Nanobody design against an ArnR1-like winged helix-turn-helix protein

This site asks a binder to handle two kinds of chemistry at once. Nonpolar and aromatic side chains, mostly on helices, lie alongside a run of arginines and a loop bearing an aspartate, so covering the greasy surface must be balanced against the cost of taking water away from charges. The target is an ArnR1-like winged helix-turn-helix domain-containing protein from the TACK group, possibly one domain of it, and the binder is a nanobody (VHH). Every structure and effect described here comes from computation, and none has been measured.

Target sequence: MSVLMDAHLRILRRLERAGPEGVVASELIPDRVAREFVLKYLASKGLIVRRRKFRGERVFITTKGLVLLRDYGDGVT

Starting nanobody: EVQLVESGGGVVQPGGSLRLSCAASGSTVSDALVAWYRQAPGKQRELVALISFIGIIFSADSVKGRFTISRVNAKDTVYLQMNSLRPEDTALYYCYMLKISDTGGYEYWGQGTLVTVSS

The predicted pose of the binder on its target:
């Protein structure tokens, strides 16, 4: 997919490292507007899932995201 | 150290034009999400225009067709071309840059440049 940048892959790697707990969305990207643009794009590609939890939004990598990260990213063996 | 320096603000008549510049030092803009925000007296800061990581451009409805964001990666500089200025465009304009590293997102803000549109 020619429209993914290193920044997107870095986000996916961080989510992979976090495992089933995911990451609080504001810890990924503090600014609300910028966060929405970036996460909405990744979610639209099926690479992440966004869930509103008790006091905030958490972000999780999908199976599609893990496969893509292995094909593109530094985690390829 | 990463620093954003805005310039180009000033006083202009309605219908006039200004070009704002945001020079990044200590960092590149080619791998960043970049944006211009503005804050008028008594109002919340609002997004004016943004270039996403993949180069998709967004502009607020209030400035569509009048303002154009661009970046010149060779100069590590982001621009906002403002045409057909109106009194309601009077605000302090801020440059914003988001970089994603292996350790997280890093945000940078300029100090702002004042634009005054008065008859």
């Amino acid at each position: 997919m020619s429209v993914l940048m290193d920044a997107h892959l870095r986000i996916l790697r961080r989510l992979e490292r976090a495992g089933p707990e995911g990451v609080v969305a504001s810890e990924l990207i503090p600014d609300r507007v910028a966060r929405e643009f970036v996460l909405k794009y990744l979610a639209s590609k099926g690479l992440i899932v966004r869930r509103r939890k008790f006091r905030g939004e958490r972000v999780f990598i999908t199976t599609k995201g893990l496969v893509l990260l292995r094909d593109y990213g530094d985690g390829v063996t | 150290e990463v620093q954003l320096v805005e310039s180009g603000g000033g006083v202009v008549q309605p219908g006039g034009s200004l070009r704002l510049s945001c020079a990044a030092s200590g960092s590149t803009v080619s791998d960043a999400l970049v944006a211009w925000y503005r804050q008028a007296p008594g109002k919340q800061r609002e997004l004016v225009a943004l270039i996403s990581f993949i180069g998709i451009i967004f502009s607020a409805d209030s400035v569509k067709g009048r303002f154009t964001i661009s970046r010149v990666n060779a100069k590590d500089t982001v621009y906002l071309q403002m045409n057909s200025l109106r009194p309601e465009d009077t605000a302090l304009y801020y440059c914003y840059m988001l970089k994603i590293s292996d350790t997280g997102g890093y945000e940078y803000w300029g100090q702002g440049t004042l634009v005054t549109v008065s008859s």

Numbering is sequential along each chain, without an antibody scheme. At the start, the binder's CDR2 and nearby framework cover the target's N-terminal segment and the helix carrying Phe37, while CDR3 reaches the target's Arg10, Arg17 and the stretch from Leu28 to Asp31. Each round mutates the parent sequence, meaning the best design so far, and is compared with it.

Round 1. Glycine in place of Ser101, in CDR3, is expected to enhance affinity. Both residues only graze the target's Arg10, and the binder's Asp102 loses its salt bridge to that arginine, so the contacts do not explain the gain. Glycine may let the loop bend more comfortably. The mutation joins the parent sequence.

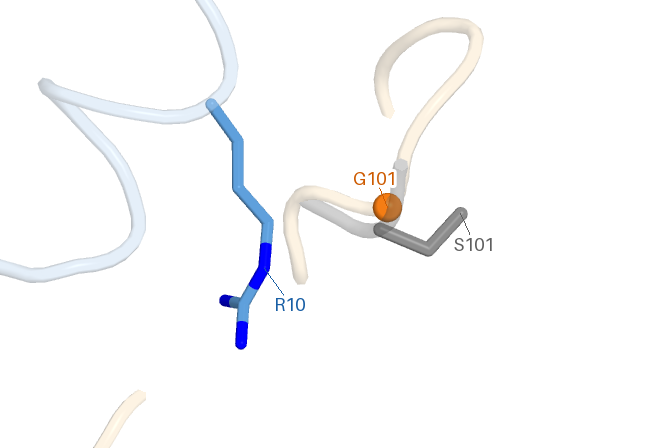
Glycine in place of Ser101 beside the target's Arg10, with the old side chain gray, the new residue orange and the target blue. The close-ups each come from a single predicted structure, whose polar contacts are dashed; the description keeps to bonds found in a majority of the models.

Round 2. Leucine in place of Phe58 and glutamate in place of Tyr96 make the nanobody far less likely to bind, by the model, and no reliable pose emerges. In the parent, Phe58 of CDR2 lies against the target's Phe37, and Tyr96 of CDR3 against its Asp31 and Ala34. Lost aromatic contact or an acid beside Asp31 could be responsible. Both mutations are dropped.

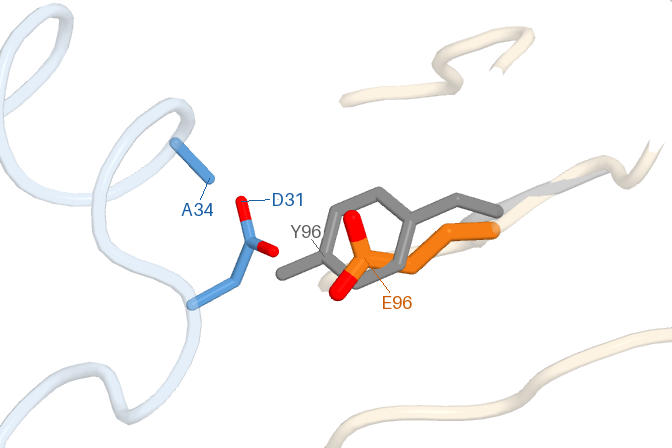
Glutamate in place of Tyr96, laid onto the parent's pose, with the target's Asp31 and Ala34.

Round 3. Tyrosine in place of Phe53 and valine in place of Ile54, both in CDR2, are predicted to destabilize the complex severely, leaving its geometry uncertain. Phe53 normally fits against the target's Ala7, His8 and Val38, and Ile54 against its Val3, Met5 and Tyr41. This mostly nonpolar surface may resist an added hydroxyl, a shorter side chain, or both. The parent stays.

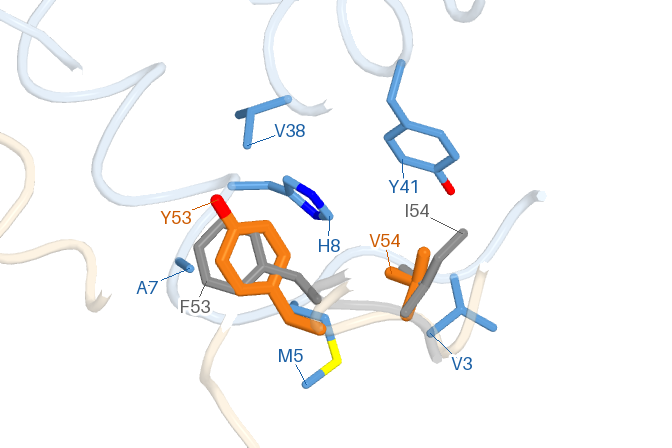
Tyrosine in place of Phe53 and valine in place of Ile54, with the target's Val3, Met5, Ala7, His8, Val38 and Tyr41.

Round 4. Lysine in place of Ile54 is expected to reduce affinity greatly. It keeps contact with the target's Tyr41, reaches His8 and hydrogen-bonds to the Ser2 backbone, but leaves Val3 and Met5. The new bond apparently cannot repay the loss of isoleucine's nonpolar fit, and Ile54 is retained.

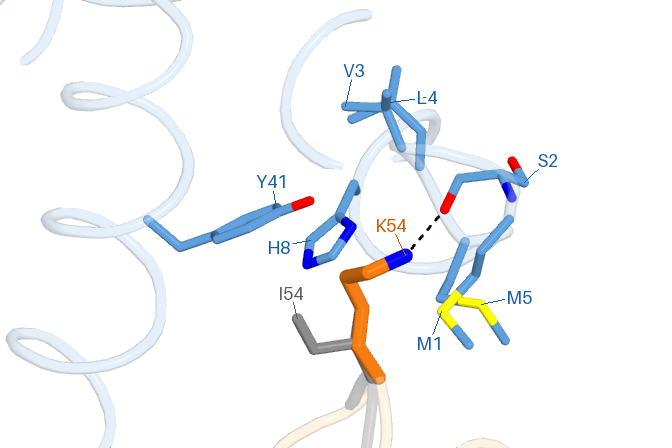
Lysine in place of Ile54, with target residues including Ser2, Val3, Met5, His8 and Tyr41.

Round 5. Arginine in place of Gly104, in CDR3, is predicted to stabilize the complex. Glycine only brushes the target's Leu28, while arginine lightly touches Glu27, Leu28 and Pro30; elsewhere, the binder's Leu33 loses its firm contact with the target's Ala34. Attraction to Glu27 is plausible, but no salt bridge appears, so the cause is uncertain. Arg104 is carried forward.

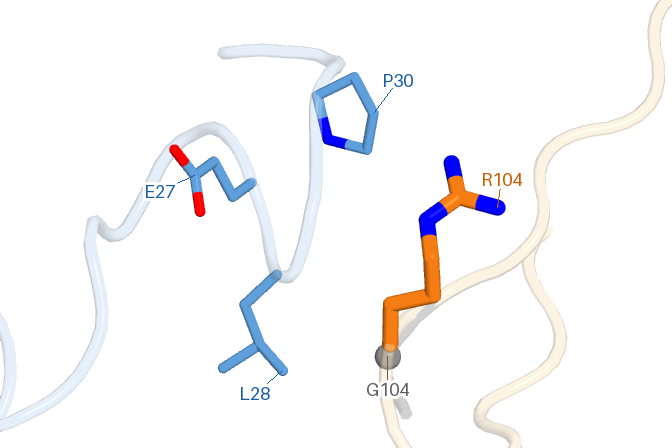
Arginine in place of Gly104, with the target's Glu27, Leu28 and Pro30.

Round 6. With phenylalanine in place of Leu33 and leucine in place of Asp102, the nanobody is less likely to bind, by the model. In CDR1, the ring turns glancing contacts with the target's Ala34 and Val38 into firm ones and adds Phe37. The binder's Ser52 and Ile56 also reach Phe37, but its framework Leu47 loses it. Leu102 makes a backbone hydrogen bond to the target's Arg17, yet removes a negative charge that sat loosely near Arg10, Arg14 and Arg17. Either the rearrangement or the lost charge may be the cost, and neither mutation is kept.

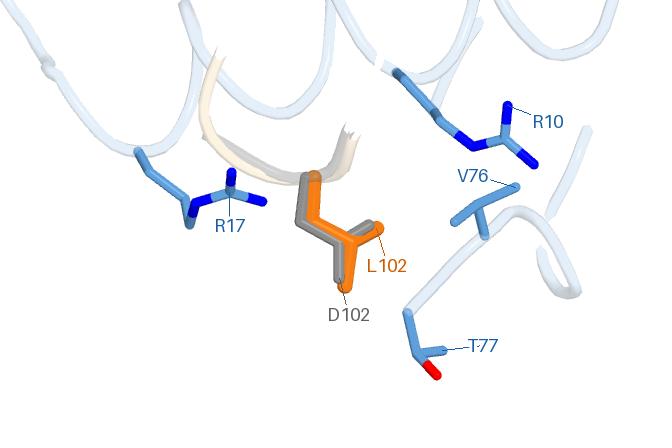
Leucine in place of Asp102, with target residues including Arg10 and Arg17.

Round 7. Serine in place of Leu50, in CDR2, is expected to reduce affinity sharply, and the model cannot settle on a pose. Leucine rests against the target's Phe37, and a small polar side chain probably leaves that ring poorly covered. Leu50 remains.

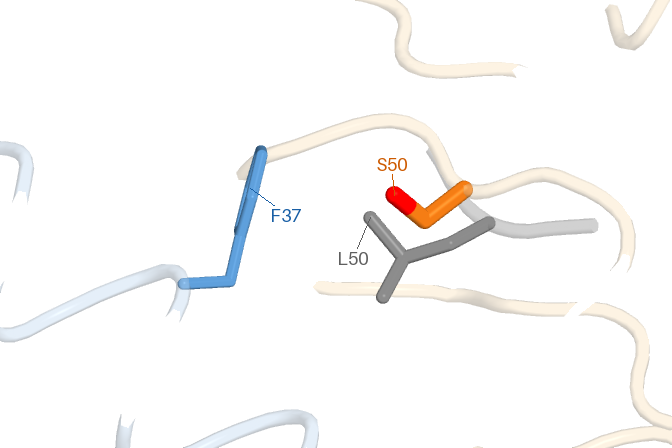
Serine in place of Leu50, with the target's Phe37.

Round 8. Proline in place of Gly105 and alanine in place of Glu107, both in CDR3, are predicted to destabilize the complex greatly, with no dependable pose. In the parent, Gly105 shares a main-chain hydrogen bond with the target's Leu28, while Glu107 lies along its Pro30 and Asp31 and hydrogen-bonds to the Asp31 backbone. Proline could distort the first pairing, and an alanine side chain cannot make the second bond. The pair is discarded.

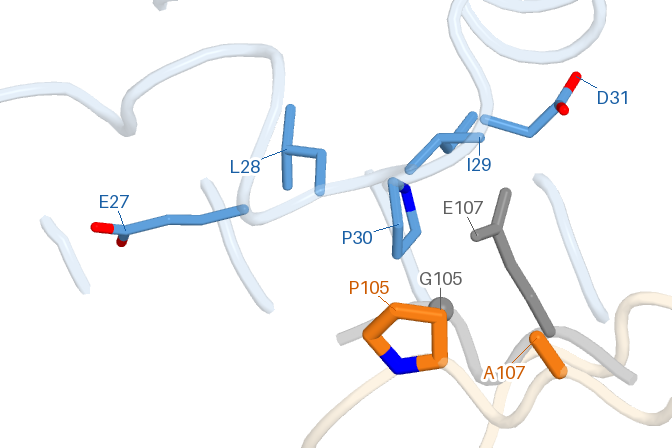
Proline in place of Gly105 and alanine in place of Glu107, with the target's Glu27 through Asp31.

Round 9. Leucine in place of Phe53 and tyrosine in place of Phe58 leave the nanobody much less likely to bind, by the model, which cannot place it with confidence. Leucine removes the ring that meets the target's Ala7, His8 and Val38, and tyrosine adds a hydroxyl to the ring that meets its Phe37. Their effects cannot be separated, and both phenylalanines stay.

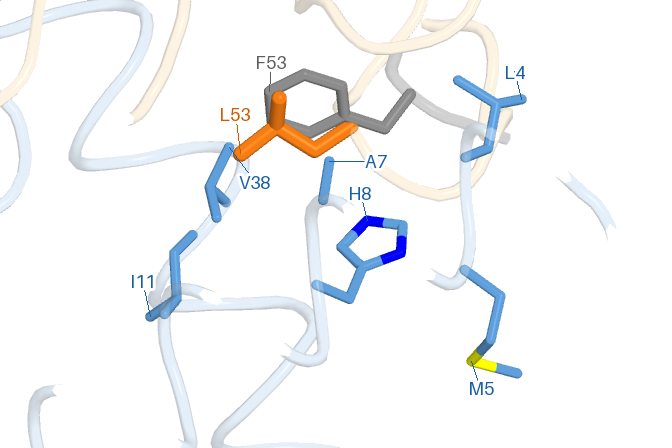
Leucine in place of Phe53, with target residues including Ala7, His8 and Val38.

Round 10. Phenylalanine in place of Tyr96 and glutamine in place of Leu98, both in CDR3, bring a large drop in expected affinity and an unresolved pose. The first removes the hydroxyl from a ring beside the target's Asp31 and Ala34. The second puts a polar amide where leucine meets the target's Ile29. Either might matter, and the parent is unchanged.

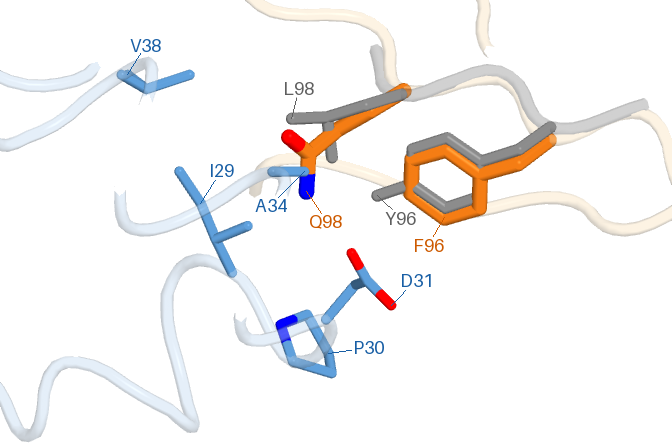
Phenylalanine in place of Tyr96 and glutamine in place of Leu98, laid onto the parent's pose, with target residues including Ile29, Asp31 and Ala34.

Round 11. Phenylalanine in place of Leu33 and isoleucine in place of Leu50 are predicted to destabilize the complex strongly. Phe33 again engages the target's Ala34, Phe37 and Val38, and Ile50 still touches Phe37. As in round 6, the binder's Leu47 loses Phe37, which suggests crowding around that ring, although Phe33 is never tested alone. Both mutations are set aside.

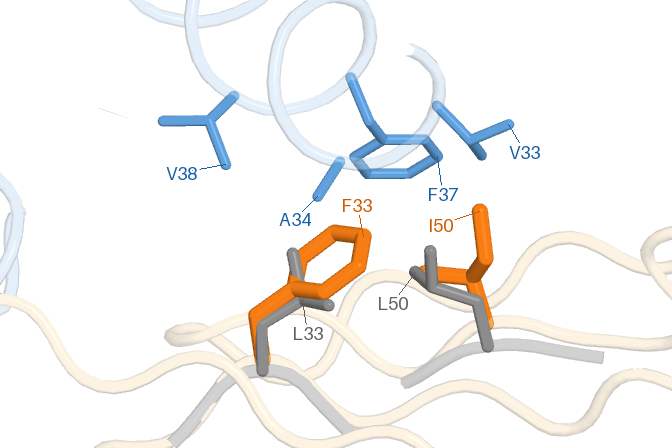
Phenylalanine in place of Leu33 and isoleucine in place of Leu50, with the target's Val33, Ala34, Phe37 and Val38.

Round 12. Tyrosine in place of Gly105 makes binding far less likely, by the model. The ring meets the target's Pro30, but the main-chain bond to Leu28 disappears. The binder's Leu33, Phe53 and Ile56 gain contacts, while its Leu47, Tyr96 and Ile100 lose the target's Phe37, Ala34 and Ile29, respectively. A side chain this large seems to shift the whole interface, so Gly105 stays.

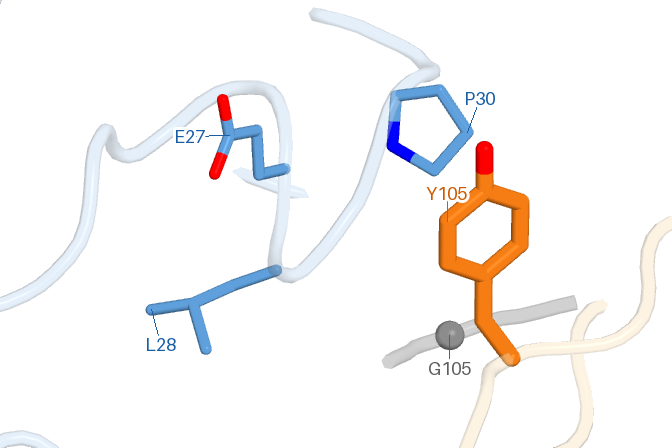
Tyrosine in place of Gly105, with the target's Glu27, Leu28 and Pro30.

Round 13. Tyrosine in place of Glu107 is expected to reduce affinity steeply, and no trustworthy pose remains. The mutation removes a negative charge close to the target's Asp31, but glutamate's hydrogen bond to that residue's backbone and its fit along Pro30 seem to outweigh any repulsion. Glu107 is retained.

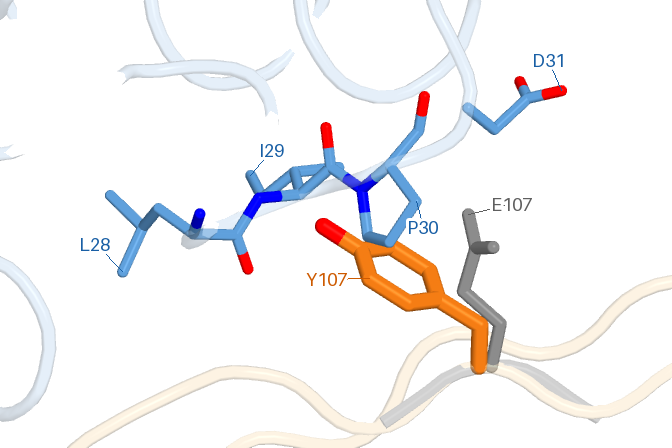
Tyrosine in place of Glu107, laid onto the parent's pose, with the target's Leu28 through Asp31.

Round 14. Aspartate in place of Thr103 and leucine in place of Tyr106, both in CDR3, are predicted to stabilize the complex. Asp103 keeps threonine's backbone hydrogen bond to the target's Arg14 and adds a salt bridge to Arg17. The binder's Asp102 regains its salt bridge to Arg10, while Ile100 loses its backbone bond to that arginine. Position 106 makes no lasting target contact before or after. Charge pairing is a plausible explanation, though leucine may contribute indirectly. Both mutations enter the parent sequence.

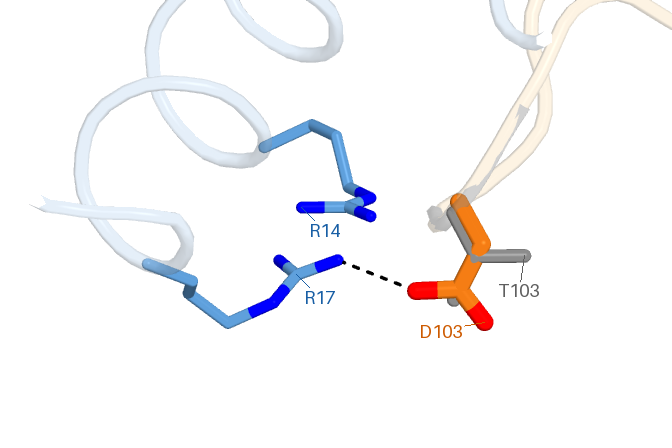
Aspartate in place of Thr103, with the target's Arg14 and Arg17.

Round 15. With valine in place of Phe58 and tryptophan in place of Tyr96, expected affinity falls heavily and the pose becomes uncertain. Valine offers less surface to the target's Phe37, and tryptophan may be too bulky beside its Asp31 and Ala34. The pairing hides which matters more, and neither is adopted.

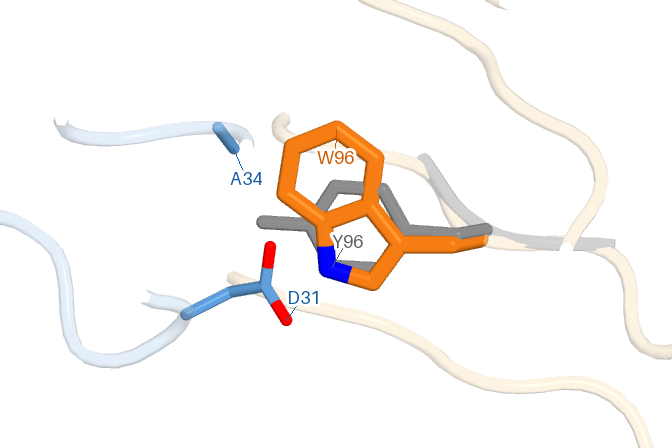
Tryptophan in place of Tyr96, laid onto the parent's pose, with the target's Asp31 and Ala34.

Round 16. Tyrosine in place of Ile54 is predicted to destabilize the complex greatly. It holds the target's Met5 and Tyr41 but trades Val3 for His8, which the binder's Phe53 then loses. The binder's Leu47 and Glu107 also lose close contact with the target's Phe37 and Asp31, respectively. Like lysine, tyrosine leaves Val3 and reaches His8, suggesting that longer side chains fit poorly here. Ile54 stays.

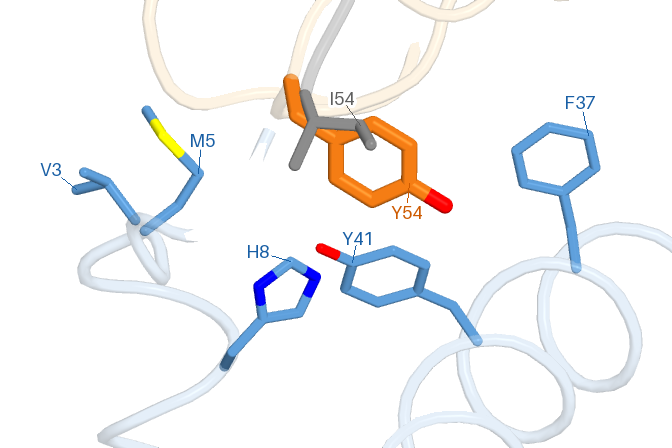
Tyrosine in place of Ile54, with the target's Val3, Met5, His8, Phe37 and Tyr41.

Round 17. Glutamate in place of Ile100, in CDR3, renders the nanobody far less likely to bind, by the model, and its placement is unclear. Isoleucine nestles among the target's Ala7, Arg10, Ile11 and Ile29. Despite the arginine, this spot is largely nonpolar, and burying a carboxylate there is probably costly. The mutation is dropped.

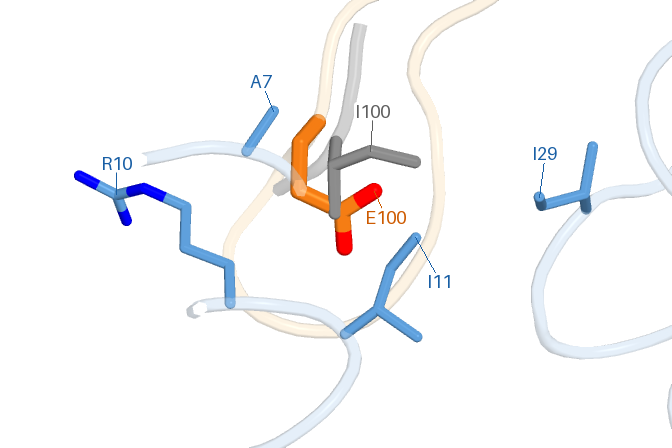
Glutamate in place of Ile100, with the target's Ala7, Arg10, Ile11 and Ile29.

The best design is the one from round 14, carrying Gly101, Asp103, Arg104 and Leu106. By the model, it is far more likely to bind than the starting nanobody, and its interface is predicted with confidence.

Final nanobody: EVQLVESGGGVVQPGGSLRLSCAASGSTVSDALVAWYRQAPGKQRELVALISFIGIIFSADSVKGRFTISRVNAKDTVYLQMNSLRPEDTALYYCYMLKIGDDRGLEYWGQGTLVTVSS

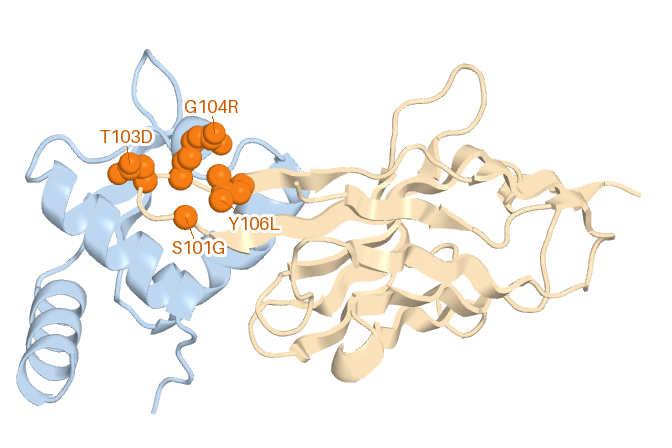
The final complex, with the target pale blue, the binder pale orange and the side chains that differ from the start shown as orange spheres.

The predictions favor a closely fitted nonpolar core. The binder's Leu47, Leu50 and Phe58 surround the target's Phe37; Phe53 and Ile54 cover the N-terminal segment, Val38 and Tyr41; and Leu98 and Ile100 meet Ile29. Single mutations support aliphatic side chains at binder positions 50, 54 and 100, whereas the evidence for Phe53, Phe58, Tyr96 and Leu98 comes only from pairs.

Along the target's Leu28 to Asp31, the predictions favor the binder's Gly105 and Glu107 with their hydrogen bonds to the backbone, and the untested framework Tyr37 also bonds to Asp31. All the predicted gains come from CDR3 positions 101 to 106, where the preferred combination has glycine at 101, arginine at 104, and aspartates at 102 and 103 facing the target's arginines. The changes to avoid, by the model, are polar or charged side chains in the core, extra bulk at 54 or 105, and new contacts that displace established ones.